# Reviewing a minibinder interface on MESH1

The target was MESH1, a guanosine-3',5'-bis(diphosphate) 3'-pyrophosphohydrolase. The site lay mainly along two of its helices and a neighbouring loop, where nonpolar side chains sat among polar ones. A 76-residue minibinder faced it with two helices of its own.

Target sequence: MEALHPTAKLMQGLQFAASKHRTQRRKDNETPYINHPINVATILAVEGGITDESVLIAALLHDTVEDTDTTFEEIKQHFGVEICEIVREVTDDKSLEKQERKRLQIEHAAMSSFKAKLVKLADKLDNLRDLRRKPPIGWSLERQEQYYVWAKKVVDNMRGTNPVLERELDVIFKEKKLL

Starting binder: GEEAYERRYRAAFRIFRRIINLMFRLAPKSSPEERSIYYDVIEIILEYLSKYARQPEYRRKLRELFERLREARRRQ

All structures and outcomes here are predictions from a model, and none was checked by experiment. Each step mutated the reference, meaning the best design up to that point, and was compared with it.

## The centre of the interface

Step 1 paired Ile19→Val on binder helix 1 with Val41→Ile on helix 2. Ile19 had rested against target Leu10, Met11 and Leu14, and Val41 against Leu14. Computed binding went up sharply, and both mutations entered the reference. Val19 touched target Thr7, Leu10 and Met11, while Ile41 reached Ala18 and Ile38 as well as Leu14. Binder Phe16 also gained contact with target Ala45. Trimming one side chain while enlarging the other may have improved the fit, though neither could be credited alone.

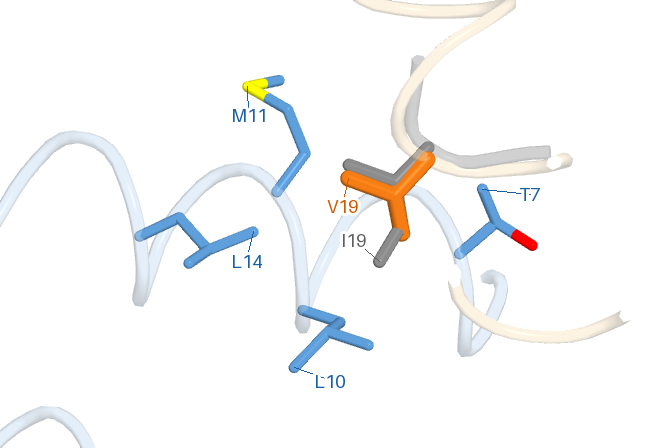
Binder Ile19→Val near target Thr7, Leu10, Met11 and Leu14, with the old side chain gray, the new one orange and target residues blue. Only one of the repeated predictions is pictured each time, with dashes for its possible hydrogen bonds; a bond that most other predictions lack is treated as absent in the text.

In step 2, Met23→Asp replaced a binder side chain that lay against target Met11. Computed binding went down steeply. The model could not place this variant reliably, so its contacts were unknown. A likely cause was the cost of stripping water from a carboxylate beside a nonpolar surface.

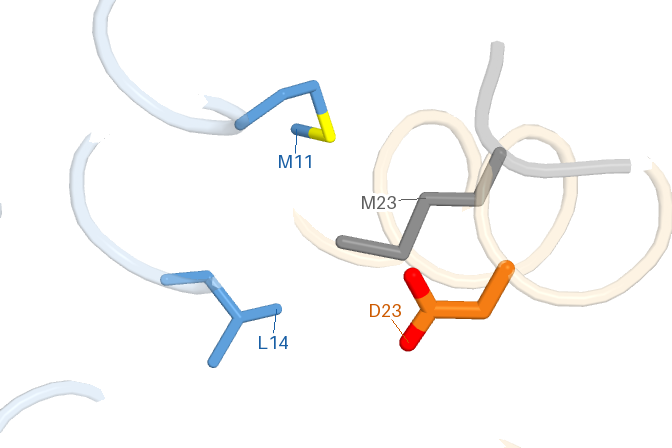
Binder Met23→Asp beside target Met11 and Leu14.

## The flanks of the two helices

Step 3 made Ile44→Lys on binder helix 2, where isoleucine had contacted target Asn35 and Ile38. The result was a large drop in computed binding. No dependable arrangement of the complex emerged, but a flexible, charged lysine plausibly made a poor partner for target Ile38.

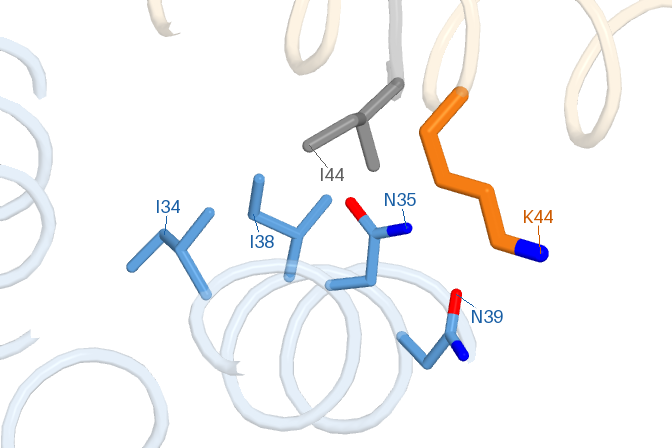
Binder Ile44→Lys with target Ile34, Asn35, Ile38 and Asn39.

Step 4 combined Arg8→Glu and Leu22→Phe. Binder Arg8 had hydrogen-bonded to the backbone of target Glu47 and touched Gly49, while Leu22 had met target Ala8 and Met11. Computed binding fell far below the reference, and the binder's position became uncertain. Glutamate cannot donate a hydrogen bond to a backbone carbonyl, and phenylalanine may have been too bulky, so either could have been responsible.

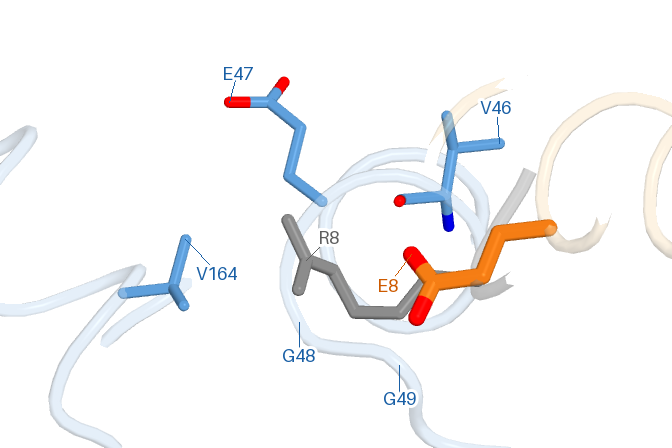
Binder Arg8→Glu near target Val46, Glu47, Gly48 and Gly49.

Ile15→Val and Arg18→Met came together in step 5. Binder Ile15 had leaned on target Thr51, and Arg18 had only grazed target Thr7. Computed binding went down by a wide margin. Val15 still met Thr51 and Met18 settled against Thr7, so the contacts did not explain the loss.

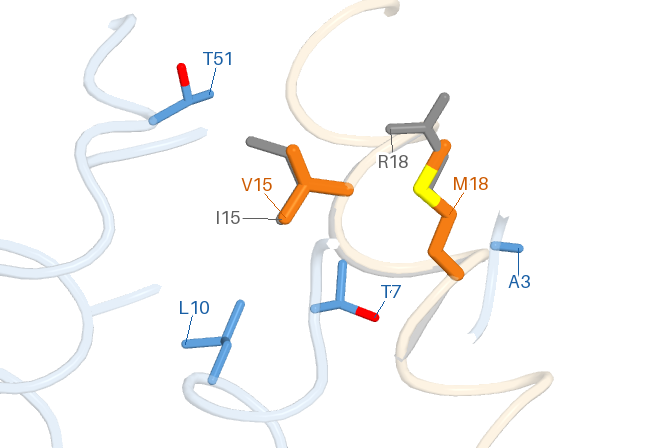
Binder Ile15→Val and Arg18→Met with target Ala3, Thr7, Leu10 and Thr51.

Step 6 introduced Ile44→Trp at the binder position facing target Asn35 and Ile38. Computed binding dropped heavily. Tryptophan touched target Pro32 and Asn35 but left Ile38. On the other binder helix, Val19 traded target Thr7 and Met11 for Leu14, and Leu22 lost target Ala8, suggesting that the large ring had shifted how the binder sat.

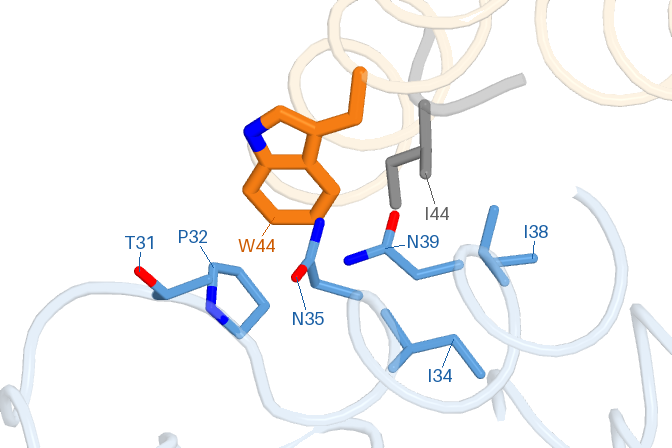
Binder Ile44→Trp among target Pro32, Ile34, Asn35 and Ile38.

Step 7 joined Arg18→Thr to Leu22→Tyr. Binder Arg18 had brushed target Thr7, and Leu22 had covered target Ala8 and Met11. The pair sent computed binding far down. Thr18 made only faint contact with target Pro6 and Thr7, Tyr22 kept Met11 without Ala8, and binder Tyr52 lost a hydrogen bond to target Arg129. As in step 4, an aromatic ring may have fitted position 22 poorly, but neither step tested one alone.

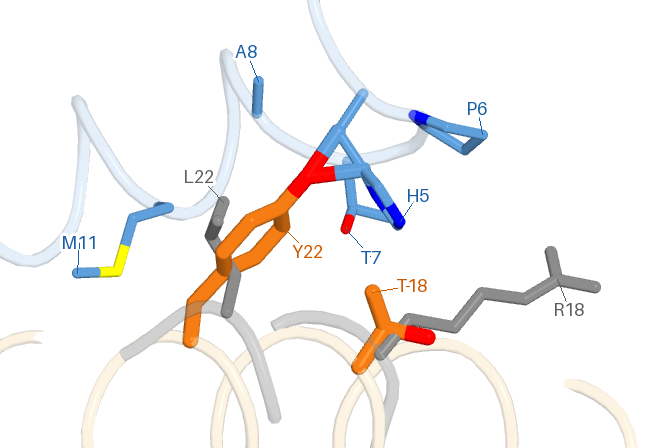
Binder Leu22→Tyr and Arg18→Thr near target Pro6, Thr7, Ala8 and Met11.

The mutations in step 8 were Phe16→Met and Glu34→Lys. Binder Phe16 had lain against target Thr42 and Ala45, whereas Glu34 had scarcely reached target Gln15. Computed binding went down substantially. Met16 found no consistent partner, and Lys34 stayed at the fringe of Gln15. Among other shifts, binder Ile41 lost target Ile38. Removing the ring's packing was a plausible cause, although the charge reversal could also have contributed.

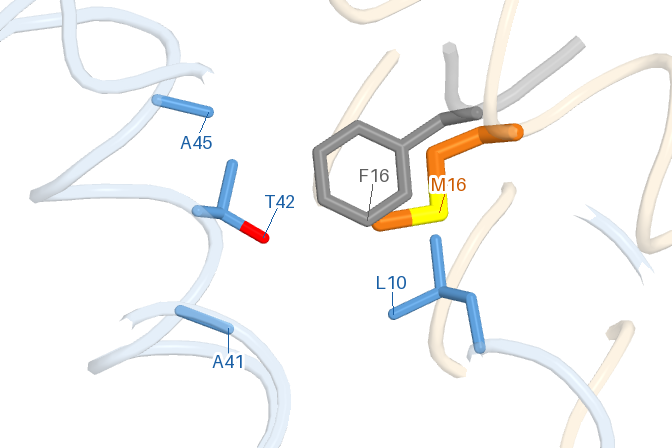
Binder Phe16→Met with target Leu10, Ala41, Thr42 and Ala45.

Step 9 tested Tyr9→Ile, at a binder residue that had rested on target Val46. A large fall in computed binding followed. Ile9 only skimmed Val46, and the bond from binder Tyr52 to target Arg129 disappeared. The shorter, branched side chain probably lacked tyrosine's reach.

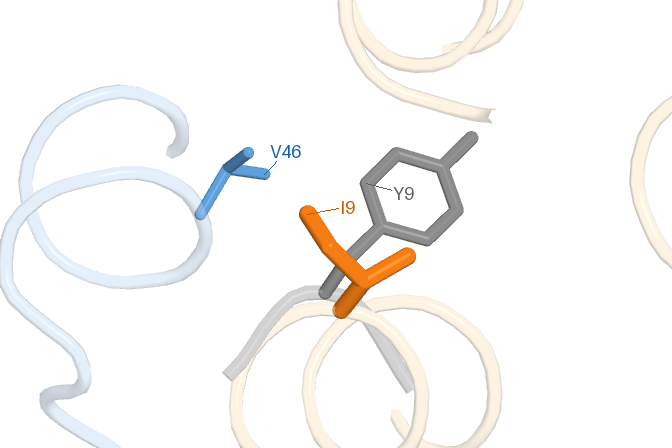
Binder Tyr9→Ile beside target Val46.

In step 10, Ile44→Asn put an amide where the binder's isoleucine had met target Asn35 and Ile38. Computed binding went down sharply. Asn44 hydrogen-bonded to Asn35 and still touched Ile38, but binder Ile45 lost target Leu14 and binder Tyr52 lost its bond to target Arg129. Together with lysine and tryptophan, this suggested that position 44 needed a nonpolar side chain of moderate size, for which a new hydrogen bond was no substitute.

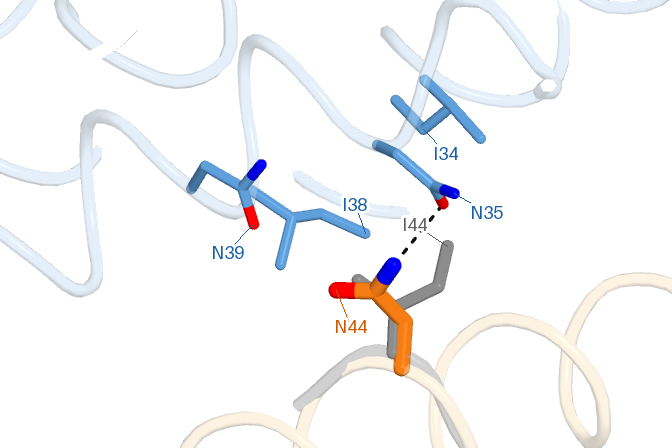
Binder Ile44→Asn with target Ile34, Asn35, Ile38 and Asn39.

Step 11 combined Tyr9→Ile with Ile15→Leu, replacing binder residues that had touched target Val46 and Thr51, respectively. Computed binding ended far below the reference. Ile9 hardly reached Val46, and Leu15 contacted target Leu10 in place of Thr51. Because Tyr9→Ile had caused a large loss by itself, the leucine's effect could not be judged.

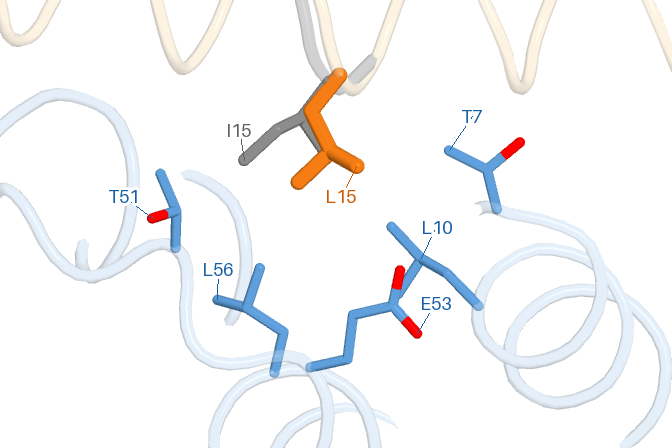
Binder Ile15→Leu near target Thr7, Leu10 and Thr51.

## The surface around target Thr42

Step 12 made Tyr48→Arg on binder helix 2. The tyrosine had spread across target Thr42, Ile43 and Val46 and hydrogen-bonded to Glu47. Computed binding went up, and Arg48 joined Val19 and Ile41 in the reference. The arginine lay against target Asn39 and Thr42 and hydrogen-bonded to both, while binder Arg8 regained a bond to the backbone of target Val46. These polar pairings apparently outweighed several lost contacts. One was the bond from binder Tyr52 to target Arg129, which therefore seemed dispensable.

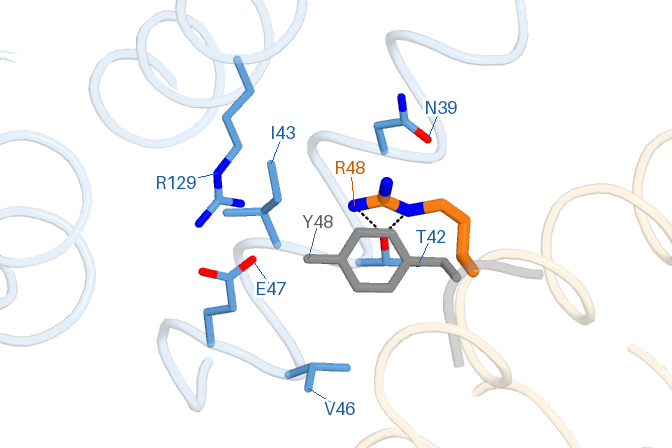
Binder Tyr48→Arg with target Asn39, Thr42, Ile43, Val46, Glu47 and Arg129.

Step 13 paired Val19→Ala with Arg48→Asn. Binder Val19 had touched target Leu10 and Met11, and Arg48 had bonded to target Asn39 and Thr42. Computed binding held about level, and the reference was kept. Ala19 retained only Met11, while Asn48 preserved the hydrogen bonds to both partners. Those bonds may have mattered more than arginine's charge, though the two mutations could also have offset each other.

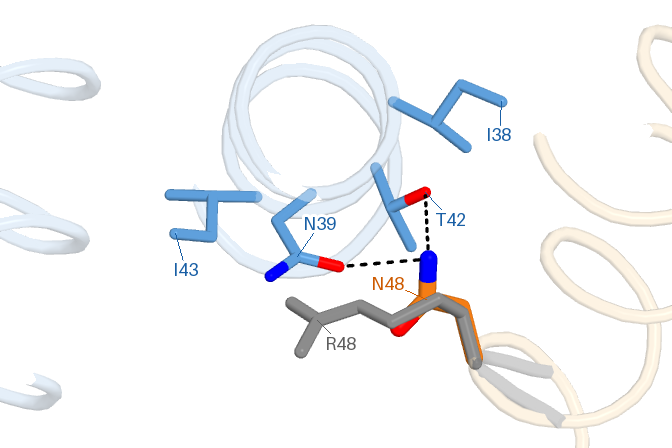
Binder Arg48→Asn near target Ile38, Asn39, Thr42 and Ile43.

## The loop at target Gly49 and Thr51

In step 14, Ala11→Asn altered a binder residue in marginal contact with target Thr51. Computed binding was essentially unchanged, and the mutation was not carried forward. Asn11 remained just as peripheral, which probably explained the tolerance.

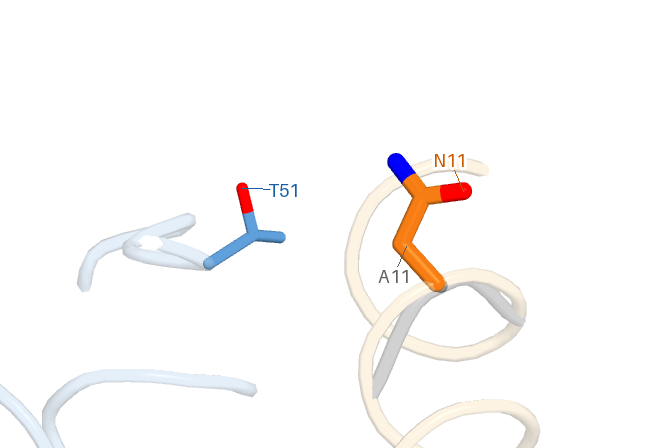
Binder Ala11→Asn beside target Thr51.

Step 15 tested Arg8→Lys, where the binder's arginine had bonded to the backbones of target Val46 and Glu47 and rested on Gly49. With computed binding about the same, Arg8 stayed. Lysine kept the Glu47 bond and the Gly49 contact, so another long, positively charged hydrogen-bond donor appeared sufficient.

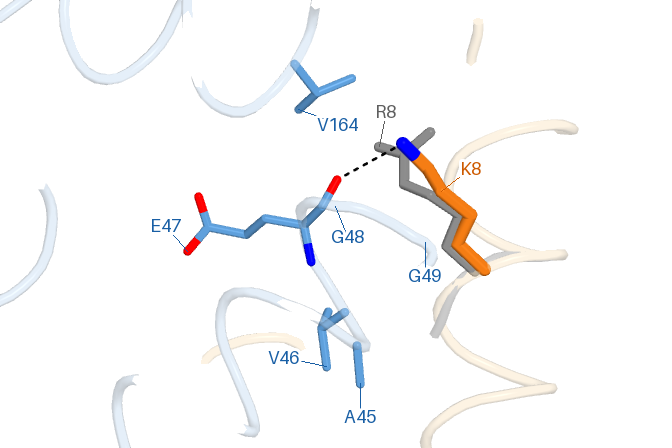
Binder Arg8→Lys with target Val46, Glu47, Gly48 and Gly49.

## The patch around target Leu14

Step 16 combined Val19→Ala and Ile41→Trp. Binder Val19 had contacted target Leu10 and Met11, and Ile41 had contacted target Leu14 and Ala18. Computed binding went down greatly. Ala19 kept only Met11, while Trp41 added target Gln15 and Ile38. Farther away, binder Arg8 lost its hydrogen bonds to the target backbone. Since Ala19 had been tolerated in step 13, albeit with a different partner, the likelier cause was the bulky tryptophan displacing the binder.

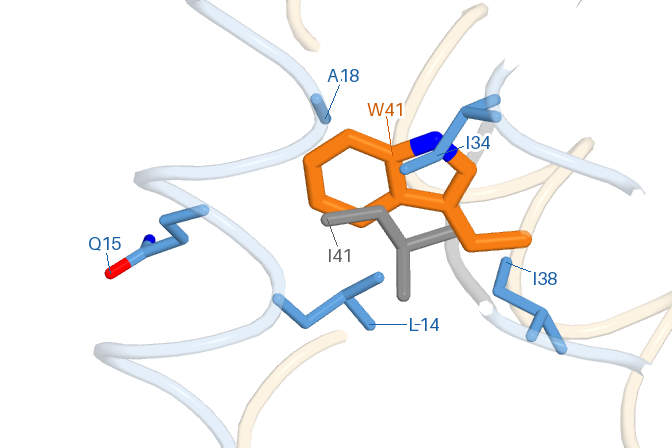
Binder Ile41→Trp among target Leu14, Gln15, Ala18, Ile34 and Ile38.

## The interface as a whole

The best design was the reference from step 12, carrying Ile19→Val, Val41→Ile and Tyr48→Arg. Its computed binding stood far above that of the start, and its interface was predicted with confidence.

Final binder: GEEAYERRYRAAFRIFRRVINLMFRLAPKSSPEERSIYYDIIEIILERLSKYARQPEYRRKLRELFERLREARRRQ

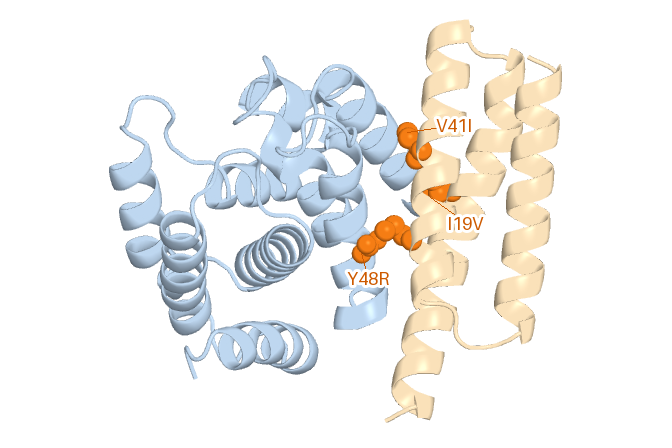
The final complex, with the target pale blue, the binder pale orange and the side chains that differ from the start as orange spheres.

The predictions favored a nonpolar centre built from medium-sized side chains. Binder Val19, Leu22 and Met23 covered the area around target Met11, binder Ile41 met target Leu14 and Ala18, and binder Ile44 met target Ile38. Around that centre, they favored a positively charged donor at binder position 8 for the backbone of target Glu47, and a side chain at position 48 able to hydrogen-bond to target Asn39 and Thr42. They also supported keeping binder Tyr9 and, on evidence from paired mutations only, Ile15, Phe16 and Arg18. Position 11 accepted either alanine or asparagine.

The predictions disfavored aspartate at binder position 23, isoleucine at 9, and charged, polar or very large replacements at 44. Glutamate at 8, aromatic rings at 22 and tryptophan at 41 also warranted caution, although each appeared only alongside another mutation.